Designing a nanobody against ferredoxin-thioredoxin reductase

Our target is a bacterial ferredoxin-thioredoxin reductase, or possibly one domain of it: MNTEKPMLYALSTCSHCKSTKKLLNDCNVEYDYVEVDDLEGEERKAILEDIKALNPRCSFPTIKIKDTVIVGYKEKEIKAALGITE

Our starting binder is a nanobody of 124 residues: EVQLVESGGGVVQPGGSLRLSCAASGFTISDNYMYWYRQAAGIERELIAAILSFGRTYYVDSVKGRFTISRDNSENTMYLQMNSLRAEDTGLYYCARLRTRSSGDPNSGPRYSWGQGTLVTVSS

Here is the predicted structure of the unmutated complex.
Amino acid sequence: MNTEKPMLYALSTCSHCKSTKKLLNDCNVEYDYVEVDDLEGEERKAILEDIKALNPRCSFPTIKIKDTVIVGYKEKEIKAALGITE
Amino acid sequence: EVQLVESGGGVVQPGGSLRLSCAASGFTISDNYMYWYRQAAGIERELIAAILSFGRTYYVDSVKGRFTISRDNSENTMYLQMNSLRAEDTGLYYCARLRTRSSGDPNSGPRYSWGQGTLVTVSS
């Protein structure tokens, strides 16, 4: 069931994206993700338009957790959206 | 098993319309990026339309305003409504799924899953 899995939009070389992945892994949270630099051409353009709908600056990382969109590596906000205290 | 089956192709005159269907099994189309591609003779497959993870649609410029991608989640089926068809639209039309990566299973199965294609011929 994927209805509550986080969706992470990332670049494979981005340090903040790696930090976000590490945070989720350390919290034992499963997530889906797209590494945009794995795509090219019209496929990349399509995914970038999807990201812009969530984050108009189209910057990385962008993570959607339920109805919350978090831009950048923001440990406290990410944990709060996941329902993790402390 | 993931399976994608296209249908609805045929021969049509310029200016005509066709509706393609893509029936999916083995996964839920609303949880995936779903694409339509086409391939003319001697040319690589090209993306023409997509339904993205939150239902947003994307079209390349050459089909914008003429083609409409949609889906019926209860039938697990994606559609491509093609209007104002031109000779340049002739080709094999494929539906495709791009599997997102998952932290639990990042390498499970092929990244793309493809149907067999349905032929659209626009004869002048």
């Amino acid at each position: 069931m994927n209805t509550e899995k986080p969706m992470l939009y990332a670049l494979s070389t981005c340090s903040h994206c790696k930090s976000t992945k590490k945070l989720l892994n350390d919290c034992n949270v499963e997530y889906d993700y797209v590494e945009v630099d794995d795509l090219e051409g019209e496929e990349r353009k399509a995914i970038l338009e999807d990201i812009k709908a969530l984050n108009p600056r189209c910057s990385f990382p962008t993570i959607k957790i339920k109805d919350t969109v978090i831009v950048g590596y923001k440990e406290k906000e990410i944990k709060a959206a996941l329902g993790i205290t402390e | 098993e993931v399976q994608l089956v296209e249908s609805g192709g045929g021969v049509v005159q310029p200016g005509g319309s066709l509706r393609l269907s893509c029936a999916a099994s083995g996964f839920t189309i609303s949880d995936n990026y779903m694409y339509w591609y086409r391939q003319a003779a001697g040319i690589e497959r090209e993306l023409i339309a997509a339904i993205l993870s939150f239902g947003r649609t994307y079209y390349v410029d050459s089909v914008k305003g003429r083609f409409t991608i949609s889906r019926d989640n209860s039938e697990n089926t994606m559609y491509l409504q093609m209007n104002s068809l031109r000779a340049e639209d002739t080709g094999l039309y494929y539906c495709a799924r791009l599997r997102t990566r998952s932290s639990g299973d990042p390498n499970s199965g092929p990244r793309y899953s493809w149907g067999q294609g349905t032929l659209v011929t626009v004869s002048s």

The site has two parts. A target helix carrying E42, E43, A46, I47 and D50 meets the binder's CDR1, CDR2 and framework, while a strand edge around target Y31 and Y33 pairs with the backbone of CDR3. Numbering runs sequentially along each chain, without an antibody scheme. Every structure and binding outcome here comes from computation, and none from experiment. We compare each mutant with the best design so far, which we call the baseline.

We begin with Y33→D and S102→T. Binder Y33, in CDR1, rests against target I47, and S102, in CDR3, hydrogen-bonds to target K5. Once these mutations are made, the predicted interaction is severely undermined, so the baseline stays. The mutant cannot be placed reliably on the target, leaving no contacts to read. A carboxylate beside an isoleucine may be costly, but either mutation could be responsible.

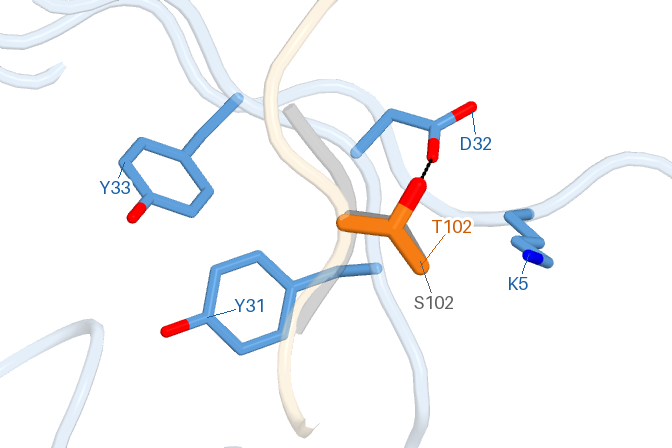
Binder S102→T near target K5, Y31, D32 and Y33, with the old side chain gray, the new one orange and target residues blue. Only one of the repeated predictions is pictured each time, with dashes for its possible hydrogen bonds; the text goes by what most predictions agree on, which may be fewer bonds.

Now take Y33→M and G104→R. The binder's tyrosine lies against target I47, while the CDR3 glycine only grazes target E30. Engineered into the baseline, the pair tightens predicted binding, and both mutations carry forward. M33 keeps the I47 contact, R104 leans on E30 and forms a salt bridge with it, and binder F54 picks up target M7. The charge pair is a plausible reason, though the flexible methionine may contribute.

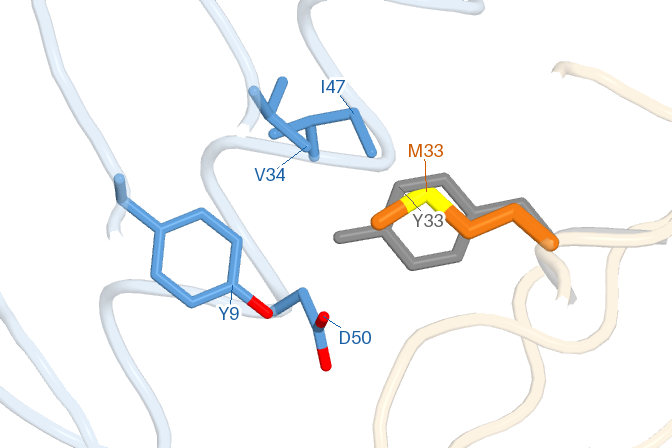
Binder Y33→M among target Y9, V34, I47 and D50.

Next come D31→N and L52→F. Binder D31, in CDR1, brushes target M1, and L52, in CDR2, sits against target A46 and D50. The computed binding verdict: worsened, so neither is kept. N31 skims target N2, and F52 adds target I47 to the leucine's contacts. Those contacts do not explain the decline.

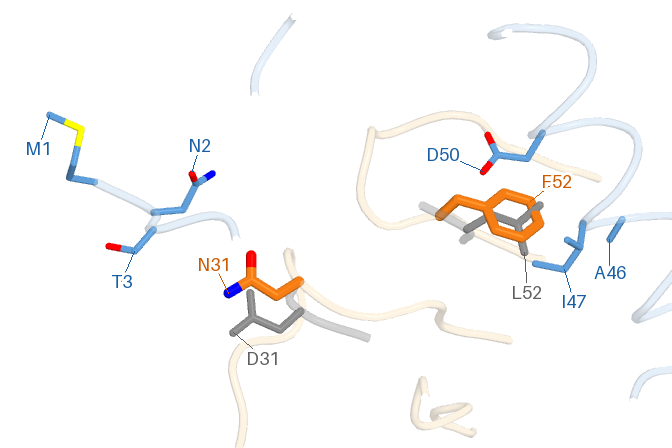
Binder L52→F and D31→N with target M1, N2, T3, A46, I47 and D50.

Consider R56→W with S102→V. Binder R56, in CDR2, touches target A53, while S102 now lies loosely along target E30 through Y33. Compared with the baseline, this mutant produces far looser predicted binding and is set aside. It yields no trustworthy arrangement of the complex. Both replacements for S102 branch at the beta carbon and might crowd the paired strands, but neither appears alone.

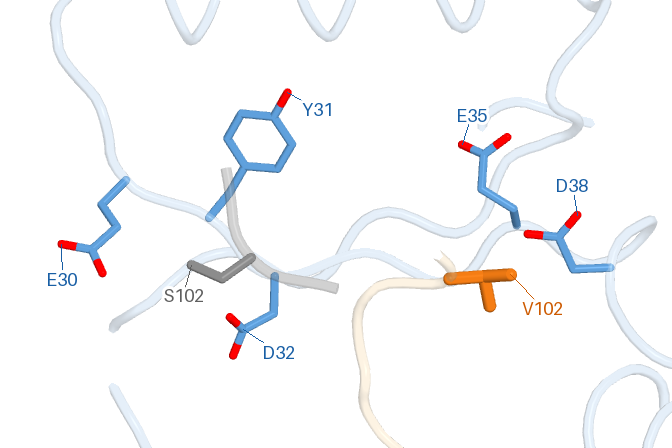
Binder S102→V, laid onto the earlier design's pose, near target E30, Y31, D32, E35 and D38.

Another mutant combines R56→M and S103→W. Binder R56 contacts target A53. S103, in CDR3, nestles against target Y31 and hydrogen-bonds to its backbone through both main chain and side chain. Affinity is predicted to sink far below the baseline, which stands. M56 shifts to target E49 and D50, while W103 spreads over target V29, E30 and Y31 but loses both hydrogen bonds. Broader contact may be poor compensation for the serine's precise fit.

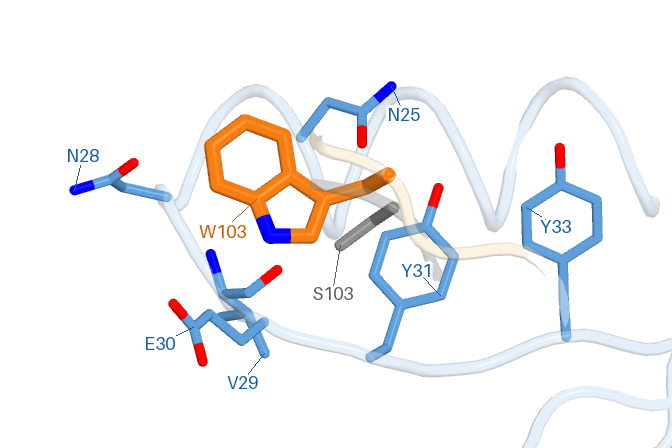
Binder S103→W beside target N25, N28, V29, E30, Y31 and Y33.

What about T100→I with S103→K? Binder T100, in CDR3, lightly touches target M7 and D32 through V34, and S103 holds target Y31. With these mutations made, the modelled interaction is greatly weakened, and we keep neither. I100 settles against target M7, D32 and V34. K103 hydrogen-bonds to target N28 and the V29 backbone and retains the main-chain pairing with Y31. However, the serine hydroxyl's bond is gone, as is binder F54's contact with M7, and those losses may matter more.

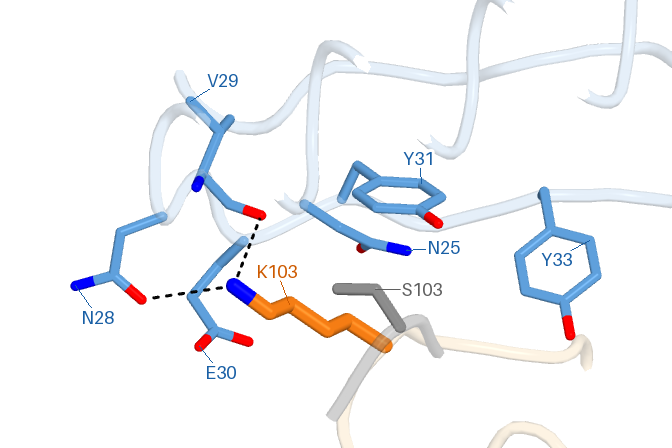
Binder S103→K beside target N25, N28, V29, E30, Y31 and Y33.

We turn to L52→Y and R101→W. Binder L52 meets target A46 and D50. R101, in CDR3, lies against target Y33, pairs with its backbone and forms a salt bridge with target D38. Built into the baseline, these mutations loosen predicted binding drastically and are dropped. No dependable binding geometry emerges. Tryptophan cannot supply the salt bridge, which could be part of the reason, but the tyrosine's role is unknown.

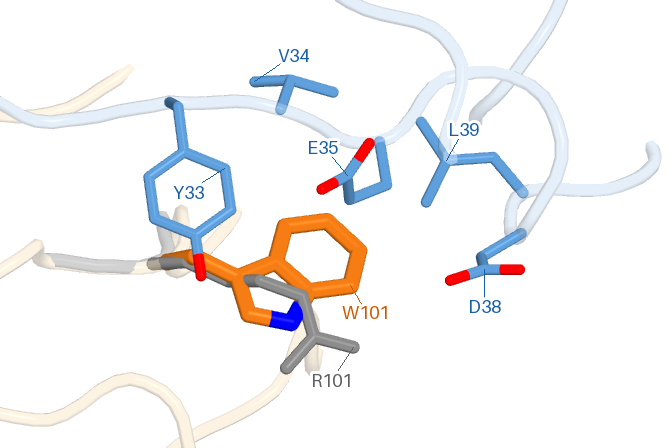
Binder R101→W near target Y33, V34, E35, D38 and L39.

Now pair L52→R with R104→K. Binder L52 rests on target A46 and D50, and R104 has its salt bridge to target E30. The predicted verdict on binding: much worse, leaving the baseline unchanged. R52 gains a salt bridge to D50 and a hydrogen bond to the A46 backbone. K104 touches E30 without bridging to it, and binder F54 loses target M7 and L54. The new polar contacts apparently fail to repay the lost charge pair and nonpolar packing.

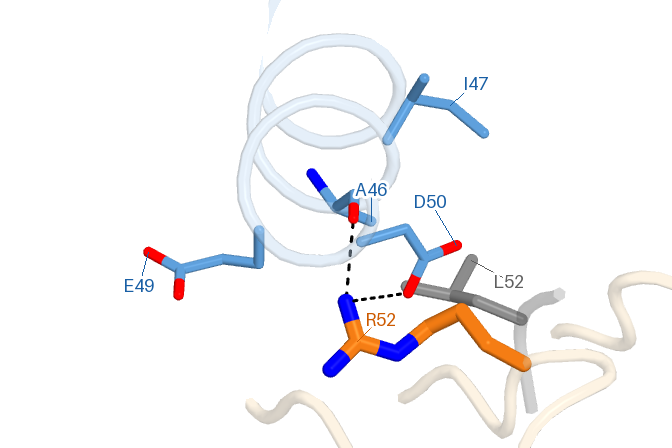
Binder L52→R against target A46, I47, E49 and D50.

Here are Y58→Q and R101→M. Binder Y58, in CDR2, hydrogen-bonds to target E42 and lies across K45, A46 and E49, while binder R101 engages target Y33 and D38. Relative to the baseline, the pair gives much looser computed binding and is discarded. Q58 makes only a hydrogen bond to the A46 backbone. M101 preserves the Y33 contacts but lacks the salt bridge. Both parts of the site lose something, so the cost may be shared.

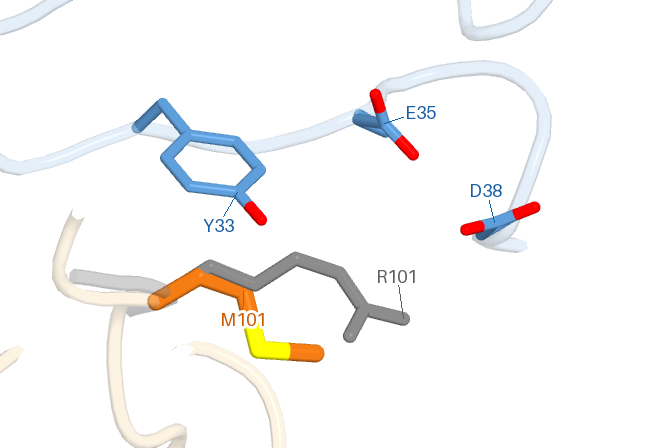
Binder R101→M near target Y33, E35 and D38.

The next mutant carries L52→F and L98→F. Binder L52 adjoins target A46 and D50, and L98, in CDR3, scarcely reaches target L39. Its affinity is expected to rise above the baseline, and it becomes the new baseline. F52 again adds target I47, and F98 now sits against L39. Elsewhere, binder M33 gains target V34 and binder Y35 gains target E43, though contacts with target L54 and K45 slip away. The rings plausibly cover nonpolar surface more fully. Since L52→F also appears in a losing mutant, its partner seems to matter.

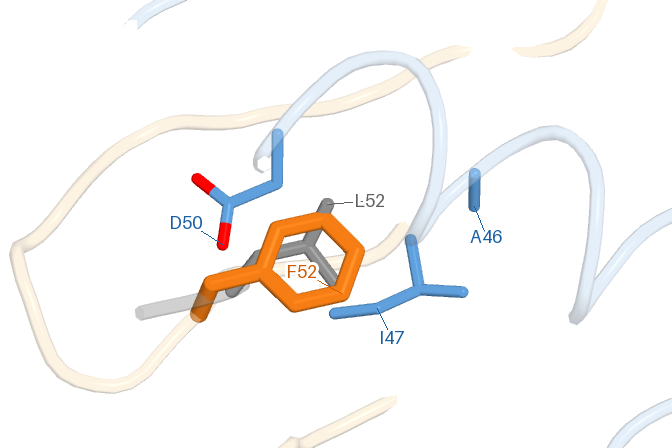
Binder L52→F against target A46, I47 and D50.

Take D31→N with R56→S. Binder D31 grazes target M1 and N2, and R56 now leans on target D50 and A53. Once both are made, the predicted interaction is preserved at about the baseline's level, and neither is adopted. N31 has no lasting contact, while S56 hydrogen-bonds to D50. Packing elsewhere shifts in both directions, so gains and losses may cancel.

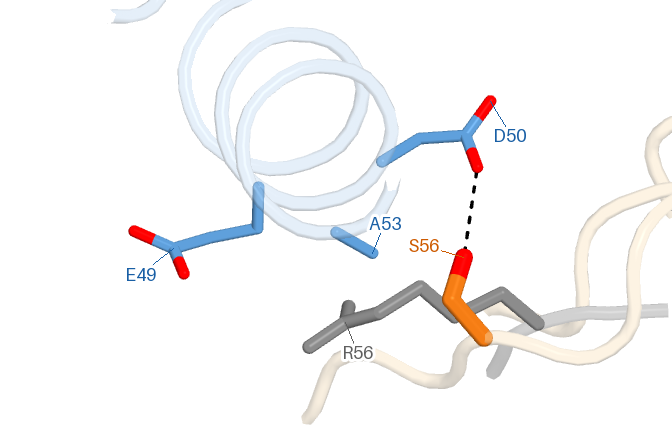
Binder R56→S beside target E49, D50 and A53.

Within CDR3, we have R101→N and S103→W. Binder R101 holds target Y33 and D38, and S103 holds target Y31. Introduced into the baseline, the mutations sharply loosen modelled binding and are left behind. Both main-chain pairings survive, and W103 covers target V29 through Y31. The D38 salt bridge and the serine's side-chain bond vanish, however, and binder Y35 and L47 lose target E43. Backbone pairing alone seems insufficient.

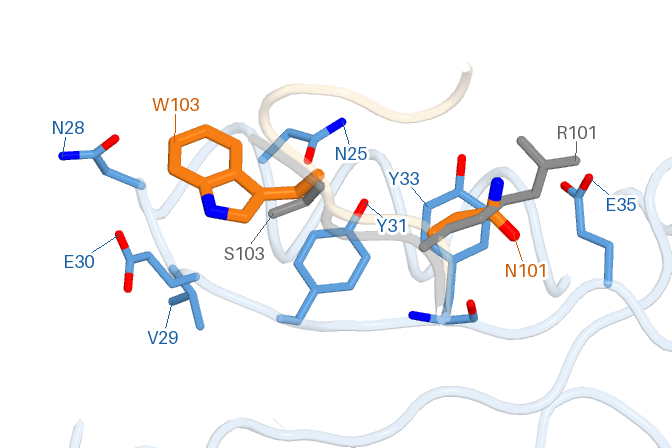
Binder S103→W and R101→N with target N25, N28, V29, E30, Y31, Y33 and E35.

At the rim, consider S30→Q and R111→Y. Binder S30, in CDR1, hydrogen-bonds through its backbone to target N2, and R111, in CDR3, brushes target D38. The binding verdict, as predicted: worsened, so the baseline holds. Neither new residue keeps a steady contact. Losing the hydrogen bond, or a positive charge near an acidic surface, could account for this.

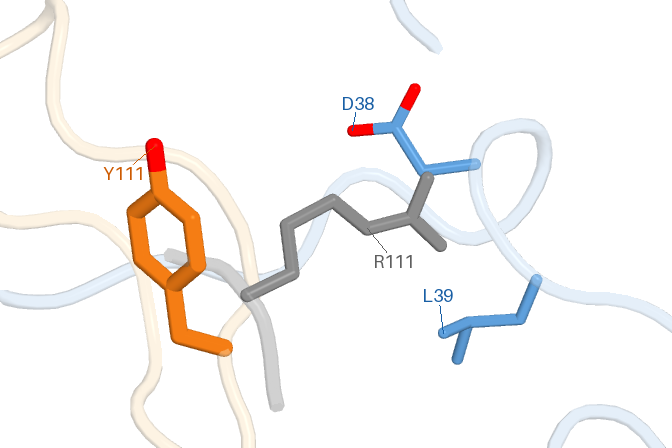
Binder R111→Y near target D38 and L39.

Then come Y35→G and R56→P. Binder Y35, in CDR1, touches target E43, and R56 touches target D50 and A53. Set against the baseline, this mutant produces far weaker predicted binding and is not retained. G35 loses contact, P56 only skims A53, and binder M33 and F98 release target V34 and L39, respectively. Glycine adds backbone freedom and proline restricts it, so either might distort the binding surface.

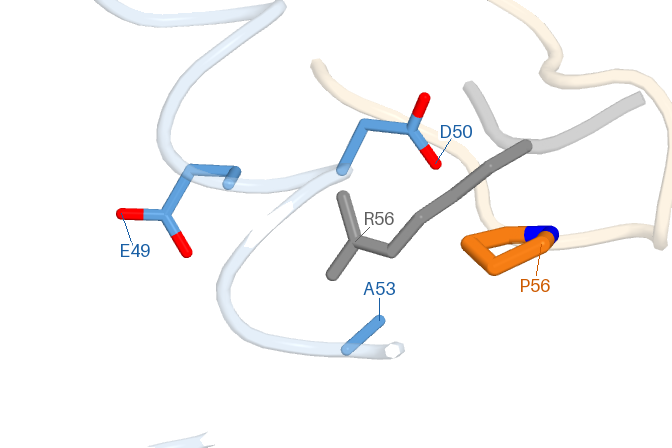
Binder R56→P beside target E49, D50 and A53.

What of R101→E with Y112→D? Binder R101 pairs with target Y33 and D38, while Y112, also in CDR3, lightly meets target L39 and E43. The mutant's computed affinity falls far below the baseline, and both mutations are dropped. E101 keeps the Y33 contacts but puts a negative charge near D38, and D112 has no stable partner. Repulsion is a likely contributor, despite a new salt bridge from binder R56 to target D50.

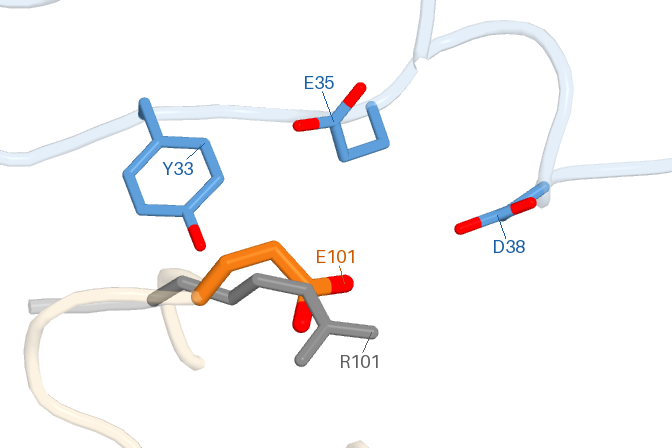
Binder R101→E near target Y33, E35 and D38.

Now consider R56→S and R99→I. Binder R56 rests against target D50 and A53, while R99, in CDR3, has no persistent target contact. Once these mutations are made, the predicted interaction is strengthened, and both are kept. S56 hydrogen-bonds to D50, and I99 also stays off the target. Binder M33 trades target V34 for M7 and Y9, among other shifts. R56→S gave a level result alongside D31→N, so I99 may help indirectly, or N31 may have masked a benefit. The contacts do not settle it.

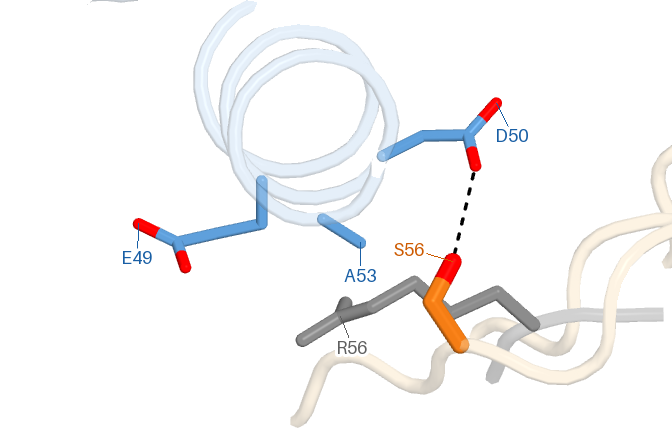
Binder R56→S with target E49, D50 and A53.

That mutant is the best overall, predicted to bind far better than the start. It carries Y33→M, L52→F, R56→S, L98→F, R99→I and G104→R: EVQLVESGGGVVQPGGSLRLSCAASGFTISDNMMYWYRQAAGIERELIAAIFSFGSTYYVDSVKGRFTISRDNSENTMYLQMNSLRAEDTGLYYCARFITRSSRDPNSGPRYSWGQGTLVTVSS

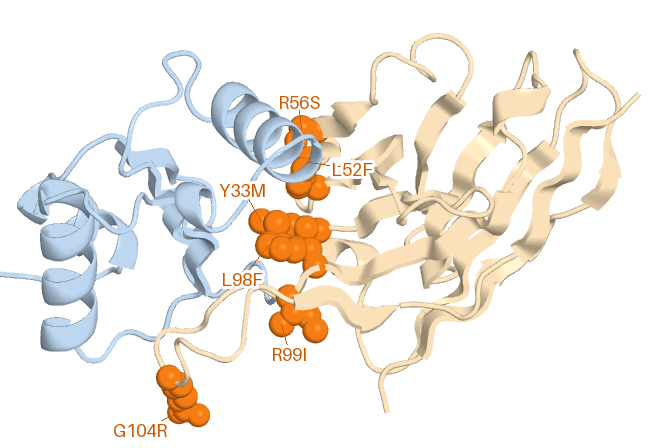
The whole final complex, with the target pale blue, the binder pale orange and side chains that differ from the start as orange spheres.

So what does this target want? Along its strand edge, the predictions favor a CDR3 that pairs backbones with target Y31 and Y33, with a small hydrogen-bonding serine at binder 103 and arginines at 101 and 104 reaching target D38 and E30. On the nonpolar surface, they favor methionine at binder 33 and phenylalanines at 52 and 98, together covering target M7, Y9, L39, A46 and I47. Along the helix, the favored design keeps binder Y58 and the untested Y37 hydrogen-bonded to target E42 and E43, respectively, and offers target D50 a serine from binder 56, accompanied by isoleucine at 99.

Because the mutations come in pairs, each preference remains an inference. With that caution, the predictions argue against replacing binder R101, enlarging S103, branching position 102, stripping the rings from Y35 or Y58, or adding carboxylates that face this acidic site. They favor added packing that leaves the CDR3 salt bridges and strand hydrogen bonds intact.